How does a protein grip a surface where a few greasy side chains lie scattered among amides, histidines and charges? Covering the hydrocarbon pays, but each polar group that loses its water needs a new partner. That was the problem at a mostly helical site on our target, a GntR C-terminal domain-containing protein from Maribacter.

The target had this sequence: MVSLPEEIFQETYGKVKKLIVTKKLEPGQLITQHRLSHTLNIKDDTIPVVLLQLQEESLLVGNLQSGLTVRELCDREISEMFECRMALETMTVKLFTRNAPQSKIDDLRNLLVPFENGPQNAYVFHKIDRYFHEFIAKNCGNRRMYELFKNAKILAFMDLIGLVRPLKIIMQEHLNIVSAMHHRDEEMAIKAIQVHLKNTIKSHS

The binder was a nanobody, and it started as: QLQLVESGGGLVQAGGSMRLSCAASRNISNFLVGWHRQAPGKQRELVAKILFTIVIYADSVKGRFTISRDNTKNTVYLQMNSLKVEDTAVYYCAASYPNSDHTYWGQGTQVTVSS

Co-folded model of the target and the binder:
């Protein structure tokens, strides 16, 4: 059965993005179509289109002629991005705790259910982590806050830095946030997201 | 269904220390648990609260009071250091379950700080 072109693109995109997120392609590393074809054992020509898409998403820099590299963040950029995350996610968590219907809090809790016996796949957990933070921003009840969240490129930043802390600890931090939301305790939810972000900053300092 | 019993109160001189205990009749590891206090003629106010390992303190007690829990004993503690006369109040333990409007309260324990 021949796969649809979109299915081929999505499969290749997923494989390359996984290499970036898991640091198999390191920040600053030069990426060539030949190396990716070898590494991924891929025969089709979707790689150039995938690379341009990743560049558009701000994960790669440069151009196809001179070479594309994985975006490398300096210490200043990392610090600035965490300050943005602290400001934006403190407010979106507060507003989500106040405004979101019970069903959306339950949706967040349900994202974590597959990891009750401990996360074993870092890339799968990373995707849930991305979705968790975006879902809060999208559903906090303030559309302008969600637009700011997107414009700050927080998801691309999360993809570039990846998960470097023990997954069990990150999991518990997410459970603390959701539990505070279930209590509708905005102050506790704010504290929980701040502790989560502060611990993440420490792991990259 | 949940009973909370405070203990450890009494008379203490200013500058002294005291530890309050809140014993629960069953497991409260996933409850939001707090200490509140009510001085004569004043409204009951939050002193400290804990959810899992996340703690919040009232500004008036930051740096002097510490809330902690021992889930094996179903007990939450309030360690009070550098006590002031204005800390004199009846101290109440409170606990609530997620998605519940119901708060369980203990009977209270008197703390009196003399100058």
């Amino acid at each position: 059965m021949v796969s649809l072109p979109e299915e081929i693109f999505q499969e290749t995109y997923g494989k390359v993005k996984k290499l970036i997120v898991t640091k198999k392609l390191e920040p600053g590393q030069l990426i060539t179509q030949h190396r990716l074809s070898h590494t991924l054992n891929i025969k089709d020509d979707t790689i150039p289109v995938v690379l341009l898409q990743l560049q558009e998403e701000s994960l790669l820099v440069g151009n196809l002629q001179s070479g594309l590299t994985v975006r490398e963040l300096c210490d200043r950029e990392i610090s600035e991005m965490f300050e943005c995350r602290m400001a934006l996610e403190t407010m979106t968590v507060k507003l989500f705790t106040r405004n979101a219907p019970q069903s959306k809090i339950d949706d967040l809790r349900n994202l974590l259910v597959p990891f009750e016996n401990g996360p074993q796949n870092a890339y799968v957990f990373h995707k849930i982590d991305r979705y968790f933070h975006e879902f809060i921003a999208k559903n906090c009840g303030n559309r302008r806050m969600y637009e700011l969240f997107k414009n700050a490129k927080i998801l691309a930043f999360m993809d570039l830095i990846g998960l470097v802390r023990p997954l069990k600890i990150i999991m518990q931090e997410h459970l603390n946030i959701v539990s505070a939301m279930h209590h509708r305790d905005e102050e506790m939810a704010i504290k929980a997201i701040q502790v989560h972000l502060k611990n993440t900053i420490k792991s990259h300092s | 269904q949940l009973q909370l019993v405070e203990s450890g109160g009494g008379l203490v001189q200013a500058g002294g220390s005291m530890r309050l205990s809140c014993a629960a009749s069953r497991n409260i590891s996933n409850f939001l648990v707090g200490w509140h206090r009510q001085a004569p003629g004043k409204q009951r106010e939050l002193v400290a609260k804990i959810l899992f390992t996340i703690v919040i303190y009232a500004d008036s007690v930051k740096g002097r009071f510490t809330i902690s829990r021992d889930n094996t004993k179903n007990t939450v503690y309030l360690q009070m250091n550098s006590l002031k006369v204005e800390d004199t109040a009846v101290y109440y333990c409170a606990a609530s379950y997620p998605n519940s409007d119901h708060t369980y309260w203990g009977q209270g324990t008197q703390v009196t700080v003399s100058s």

Residues are numbered sequentially along each chain, without an antibody scheme. The structures and binding effects I describe may be plausible, but all were computed and none measured.

At the outset, the nanobody's CDR2 lay against the target from Asn176 to Val195, with its Lys49 forming salt bridges to the target's Asp185 and Glu187. CDR1 and CDR3 met at the target's His183. Each candidate was made from the best design so far, which I call the working design, and judged against it.

The first candidate carried Ile56Phe in CDR2, where the isoleucine rested against the target's Glu187, Met188 and Lys191. The modelled interaction got much weaker. No reliable bound arrangement emerged, so there were no new contacts to read, but a rigid ring may have been too bulky to fit among those long side chains.

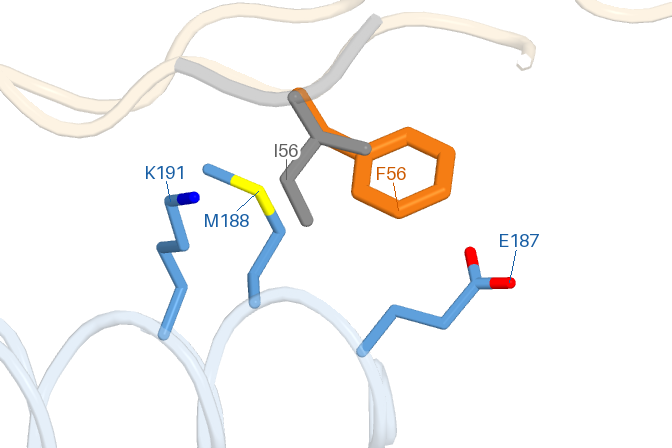
Ile56Phe is shown with the old side chain in gray, the new one in orange, and the target's Glu187, Met188 and Lys191 in blue. In every panel, a dashed line is a polar contact in that particular model; a bond that most other predictions lack is treated as absent in the text.

Next came Leu51Asn/Phe52Ser, also in CDR2. Leu51 touched the target's Ser179, Ala180, His183 and Met188, while Phe52 lay on its Asn176 and Ser179. The pair was predicted to destabilize the complex severely, and the nanobody could not be placed with confidence. Trading two hydrophobic side chains for polar ones probably removed useful packing, though their shares could not be separated.

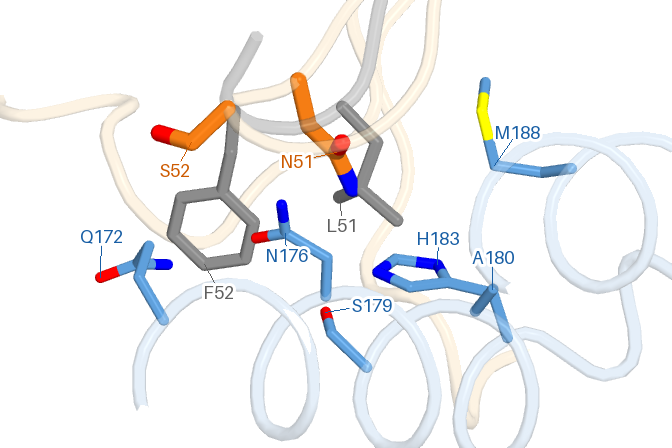
Leu51Asn/Phe52Ser is overlaid on the earlier pose, with target residues Gln172, Asn176, Ser179, Ala180, His183 and Met188.

Phe52Pro/Asn99Ser changed that same phenylalanine along with a CDR3 residue. Asn99 hydrogen-bonded to the target's Gln102 and lay against its His182, with which it also shared a backbone hydrogen bond. The modelled interface deteriorated sharply, leaving no trustworthy geometry. Proline might have distorted CDR2, serine might have fallen short of Gln102, or both.

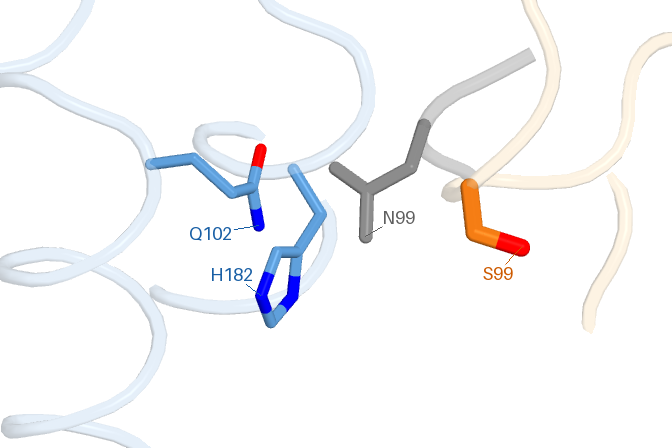
Asn99Ser is set on the earlier pose beside the target's Gln102 and His182.

Ile54Thr altered a CDR2 side chain nestled among the target's Asn176, Met188, Lys191 and Val195. This gave a far weaker modelled interaction and no dependable placement. Threonine keeps the branched shape but is shorter and bears a hydroxyl, which likely made it a poor partner for methionine and valine.

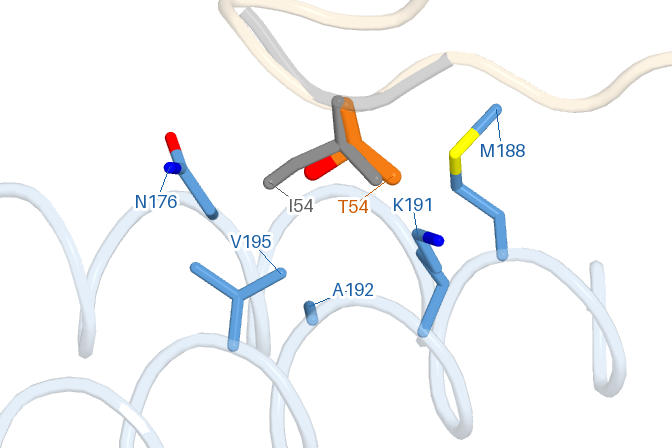
Ile54Thr appears on the earlier pose among the target's Asn176, Met188, Lys191, Ala192 and Val195.

With Asn99Tyr, an aromatic ring replaced the binder's amide beside the target's Gln102 and His182. The modelled interface deteriorated, and the binding geometry became uncertain. Tyrosine can hydrogen-bond too, but its hydroxyl perhaps reached too far to stand in for asparagine.

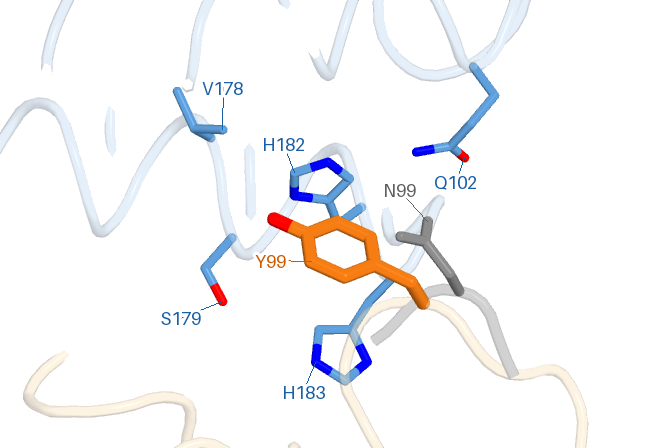
Asn99Tyr is overlaid on the earlier pose, with the target's Gln102, Val178, Ser179, His182 and His183.

Val55Leu/Asn99Trp put a larger ring in place of that asparagine and lengthened a CDR2 valine that only grazed the target's Lys191. Together they were predicted to destabilize the complex greatly, and no clear binding mode remained. I suspect the bulky tryptophan, given the tyrosine result, but the leucine was never tested alone.

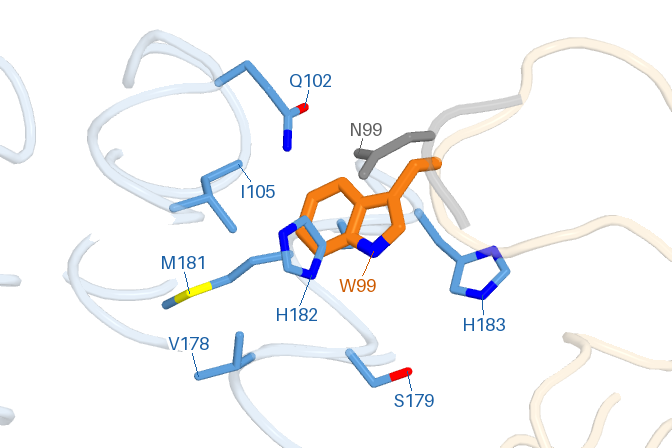
Asn99Trp sits on the earlier pose with the target's Gln102, Ile105, Val178, Ser179, Met181, His182 and His183.

Over in CDR1, Leu32Glu replaced a leucine that leaned on the target's His183. The modelled interaction became much weaker, with no credible docking. A carboxylate is costly to bury, and the target's nearby Asp185 may also have repelled it.

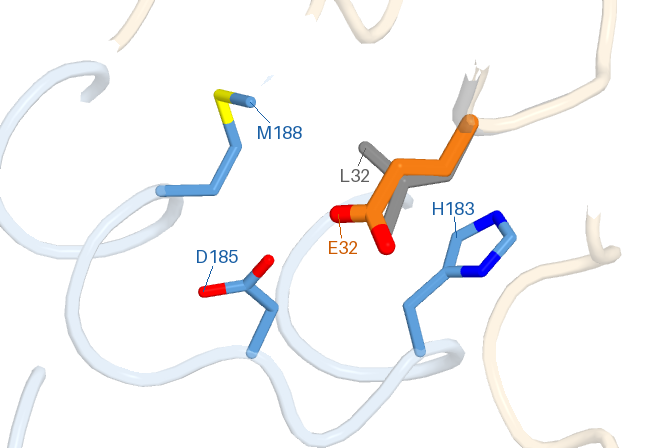
Leu32Glu is placed on the earlier pose near the target's His183, Asp185 and Met188.

Ile56Lys brought a positive charge to the binder position that touched the target's Glu187, Met188 and Lys191. The modelled interface deteriorated badly, and the contacts could not be established. Any attraction to Glu187 was presumably outweighed by repulsion from Lys191 or the loss of isoleucine's compact fit, which phenylalanine also lacked.

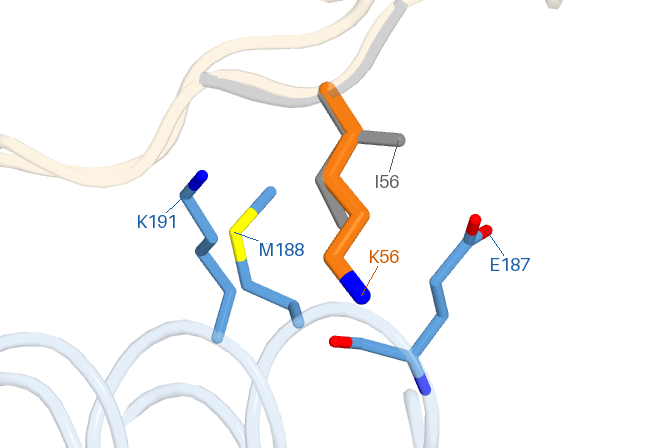
Ile56Lys is shown on the earlier pose with the target's Glu187, Met188 and Lys191.

Asn99Ile exchanged the binder's partner for the target's Gln102 and His182 for a hydrocarbon of similar size. The prediction was a strongly destabilized complex without a settled orientation. Isoleucine's side chain cannot hydrogen-bond, and the replacements taken together suggested that this position needed both the polarity and the reach of asparagine.

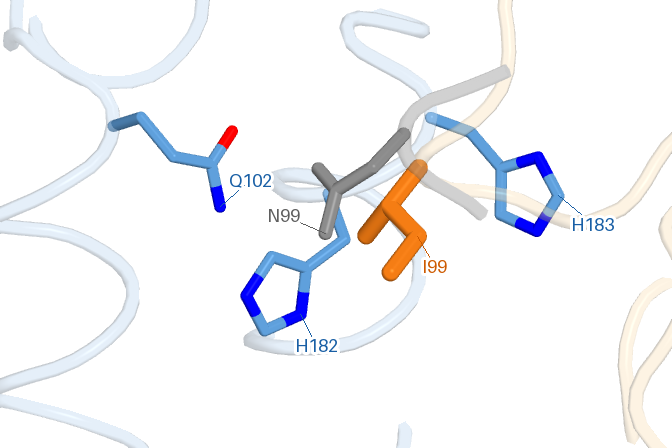
Asn99Ile is laid onto the earlier pose beside the target's Gln102, His182 and His183.

Ile54Leu/Ile56His changed both CDR2 isoleucines, which shared the target's Met188 and Lys191. The modelled interaction weakened drastically, and the nanobody's position was unresolved. Altered branching at 54 or a polar ring at 56 could each have spoiled the fit.

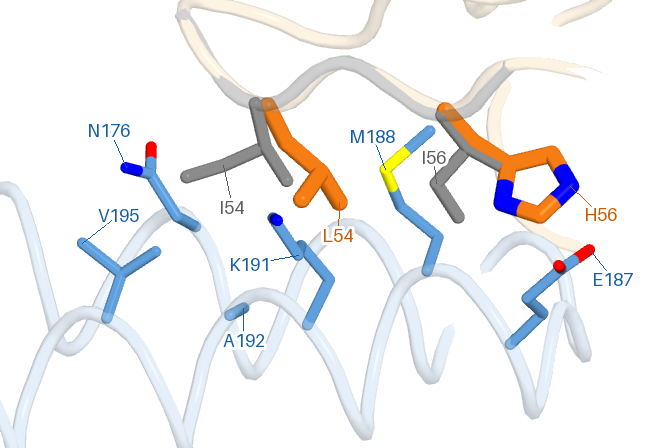
Ile54Leu/Ile56His appears on the earlier pose with the target's Asn176, Glu187, Met188, Lys191, Ala192 and Val195.

Leu51Ala shortened the side chain lying across the target's Ser179, Ala180, His183 and Met188. It was predicted to destabilize the complex heavily, and it yielded no convincing bound structure. A methyl group probably could not fill the space that leucine had occupied. The starting sequence was therefore still the working design.

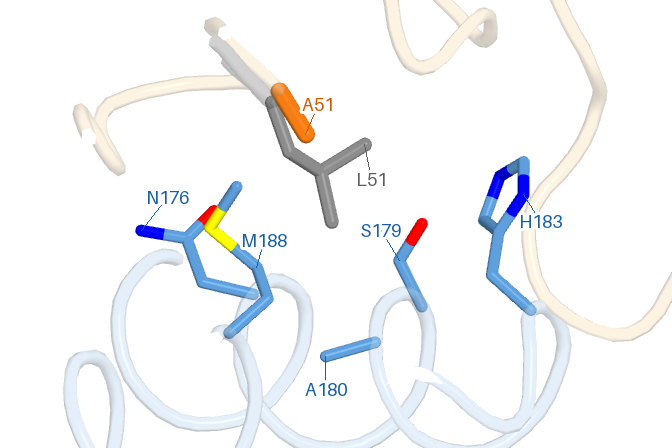
Leu51Ala is set on the earlier pose among the target's Asn176, Ser179, Ala180, His183 and Met188.

Phe52Leu trimmed the side chain lying on the target's Asn176 and Ser179. The modelled interaction got much stronger, and this candidate became the working design. Leu52 kept both contacts and also reached the target's Leu175. Next door, the binder's Thr53 now met the target's Gln172 and hydrogen-bonded to its Asn176. A smaller but still hydrophobic residue apparently let the loop settle more snugly on the helix.

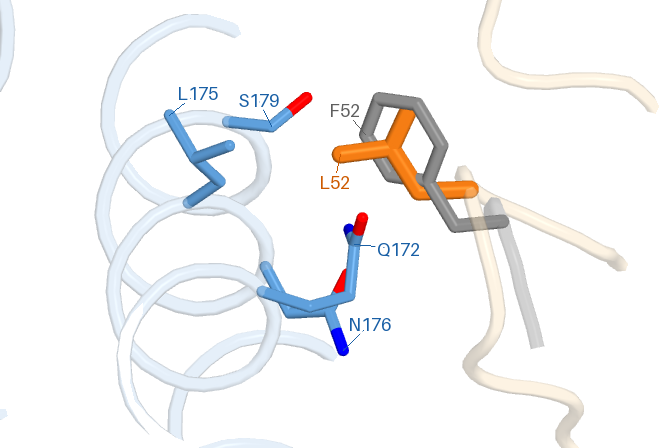
Phe52Leu is shown with the target's Gln172, Leu175, Asn176 and Ser179.

On that background, Val55Thr/Tyr97Phe altered two marginal contacts: Val55 brushed the target's Lys191, and Tyr97 in CDR3 scarcely reached its His183. The modelled interface improved, so both substitutions were carried forward. Thr55 made a backbone-mediated hydrogen bond with Lys191, while Phe97 still hardly met His183. The new bond offered a plausible reason, but neither substitution was isolated.

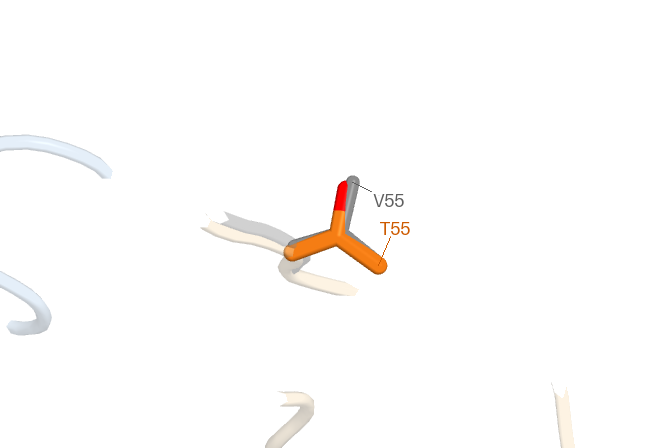
Val55Thr is shown with no target residue close enough to be drawn.

Phe97Ala then removed the ring that skimmed the target's His183. This was predicted to stabilize the complex, and it joined the working design. Alanine itself made little contact, but the binder's Leu32 and Ser96 both gained backbone-mediated hydrogen bonds with His183, while its Leu51 lost touch with that histidine. The benefit was probably indirect, with less bulk allowing CDR1 and CDR3 to adjust around His183.

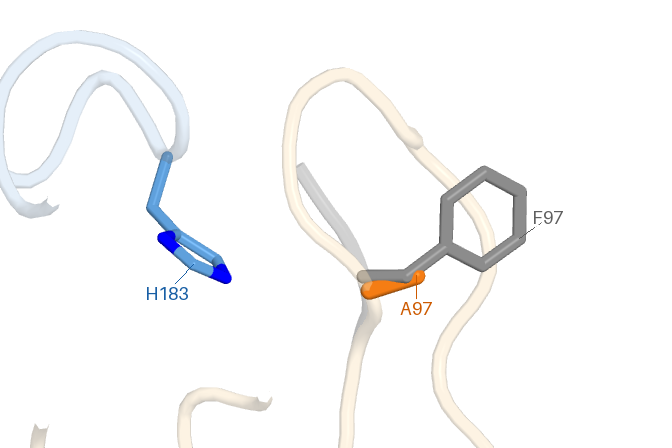
Phe97Ala appears beside the target's His183.

Leu52Ile moved the branch point of the side chain touching the target's Leu175, Asn176 and Ser179. The modelled interaction got weaker, so leucine stayed. Ile52 retained only Asn176, and the binder's Thr53 lost its contact with the target's Gln172. Branching next to the backbone seemed to fit this helix less well, suggesting that shape mattered here as well as hydrophobicity.

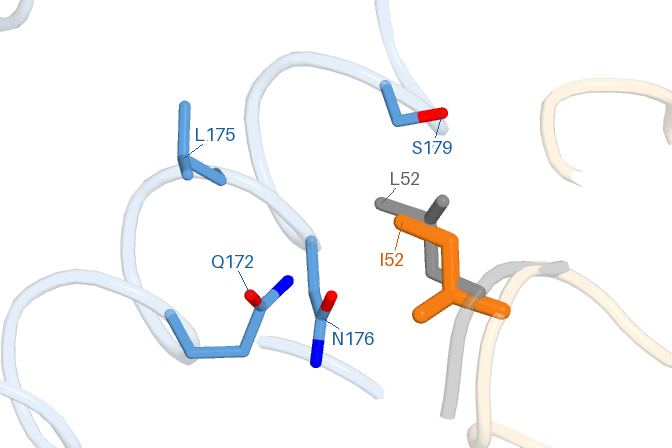
Leu52Ile is shown with the target's Gln172, Leu175, Asn176 and Ser179.

The highest-ranked design thus carried Phe52Leu/Val55Thr/Tyr97Ala. Its interface was predicted with confidence, and its modelled interaction was far stronger than that of the start.

Its sequence was: QLQLVESGGGLVQAGGSMRLSCAASRNISNFLVGWHRQAPGKQRELVAKILLTITIYADSVKGRFTISRDNTKNTVYLQMNSLKVEDTAVYYCAASAPNSDHTYWGQGTQVTVSS

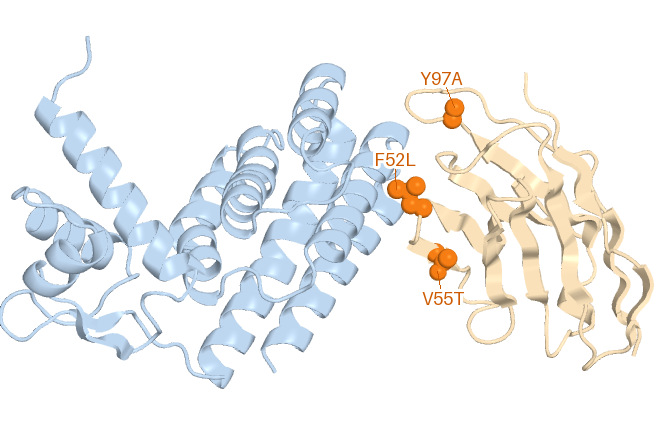
The whole final complex shows the target in pale blue and the binder in pale orange, with the side chains that differ from the start as orange spheres.

So what did this target want from a binder? The predictions favored a CDR2 of well-fitted aliphatic side chains: Leu51 over the target's Ala180 and Met188, Leu52 reaching its Leu175, and Ile54 and Ile56 around its Met188 and Lys191. Polar contacts framed that patch. The binder's Lys49 paired with the target's Asp185 and Glu187, and its Thr53 bonded to Asn176 on the target, although neither binder position was varied. Thr55 added a backbone-mediated bond, but was favored only as part of a pair of substitutions.

Around the target's His182 and His183, the predictions favored keeping the binder's Leu32 and Asn99, the latter bonded to the target's Gln102. They also preferred a small residue at binder position 97, whose neighbors Ser96 and Pro98 engaged His183. On the binder, they argued against shrinking Leu51, making Ile54 polar, putting glutamate at 32, placing a ring or lysine at 56, and giving up the amide at 99. At 52, even phenylalanine and isoleucine ranked below leucine, so the predictions called for hydrophobic side chains of a particular shape, with hydrogen bonds secured around them.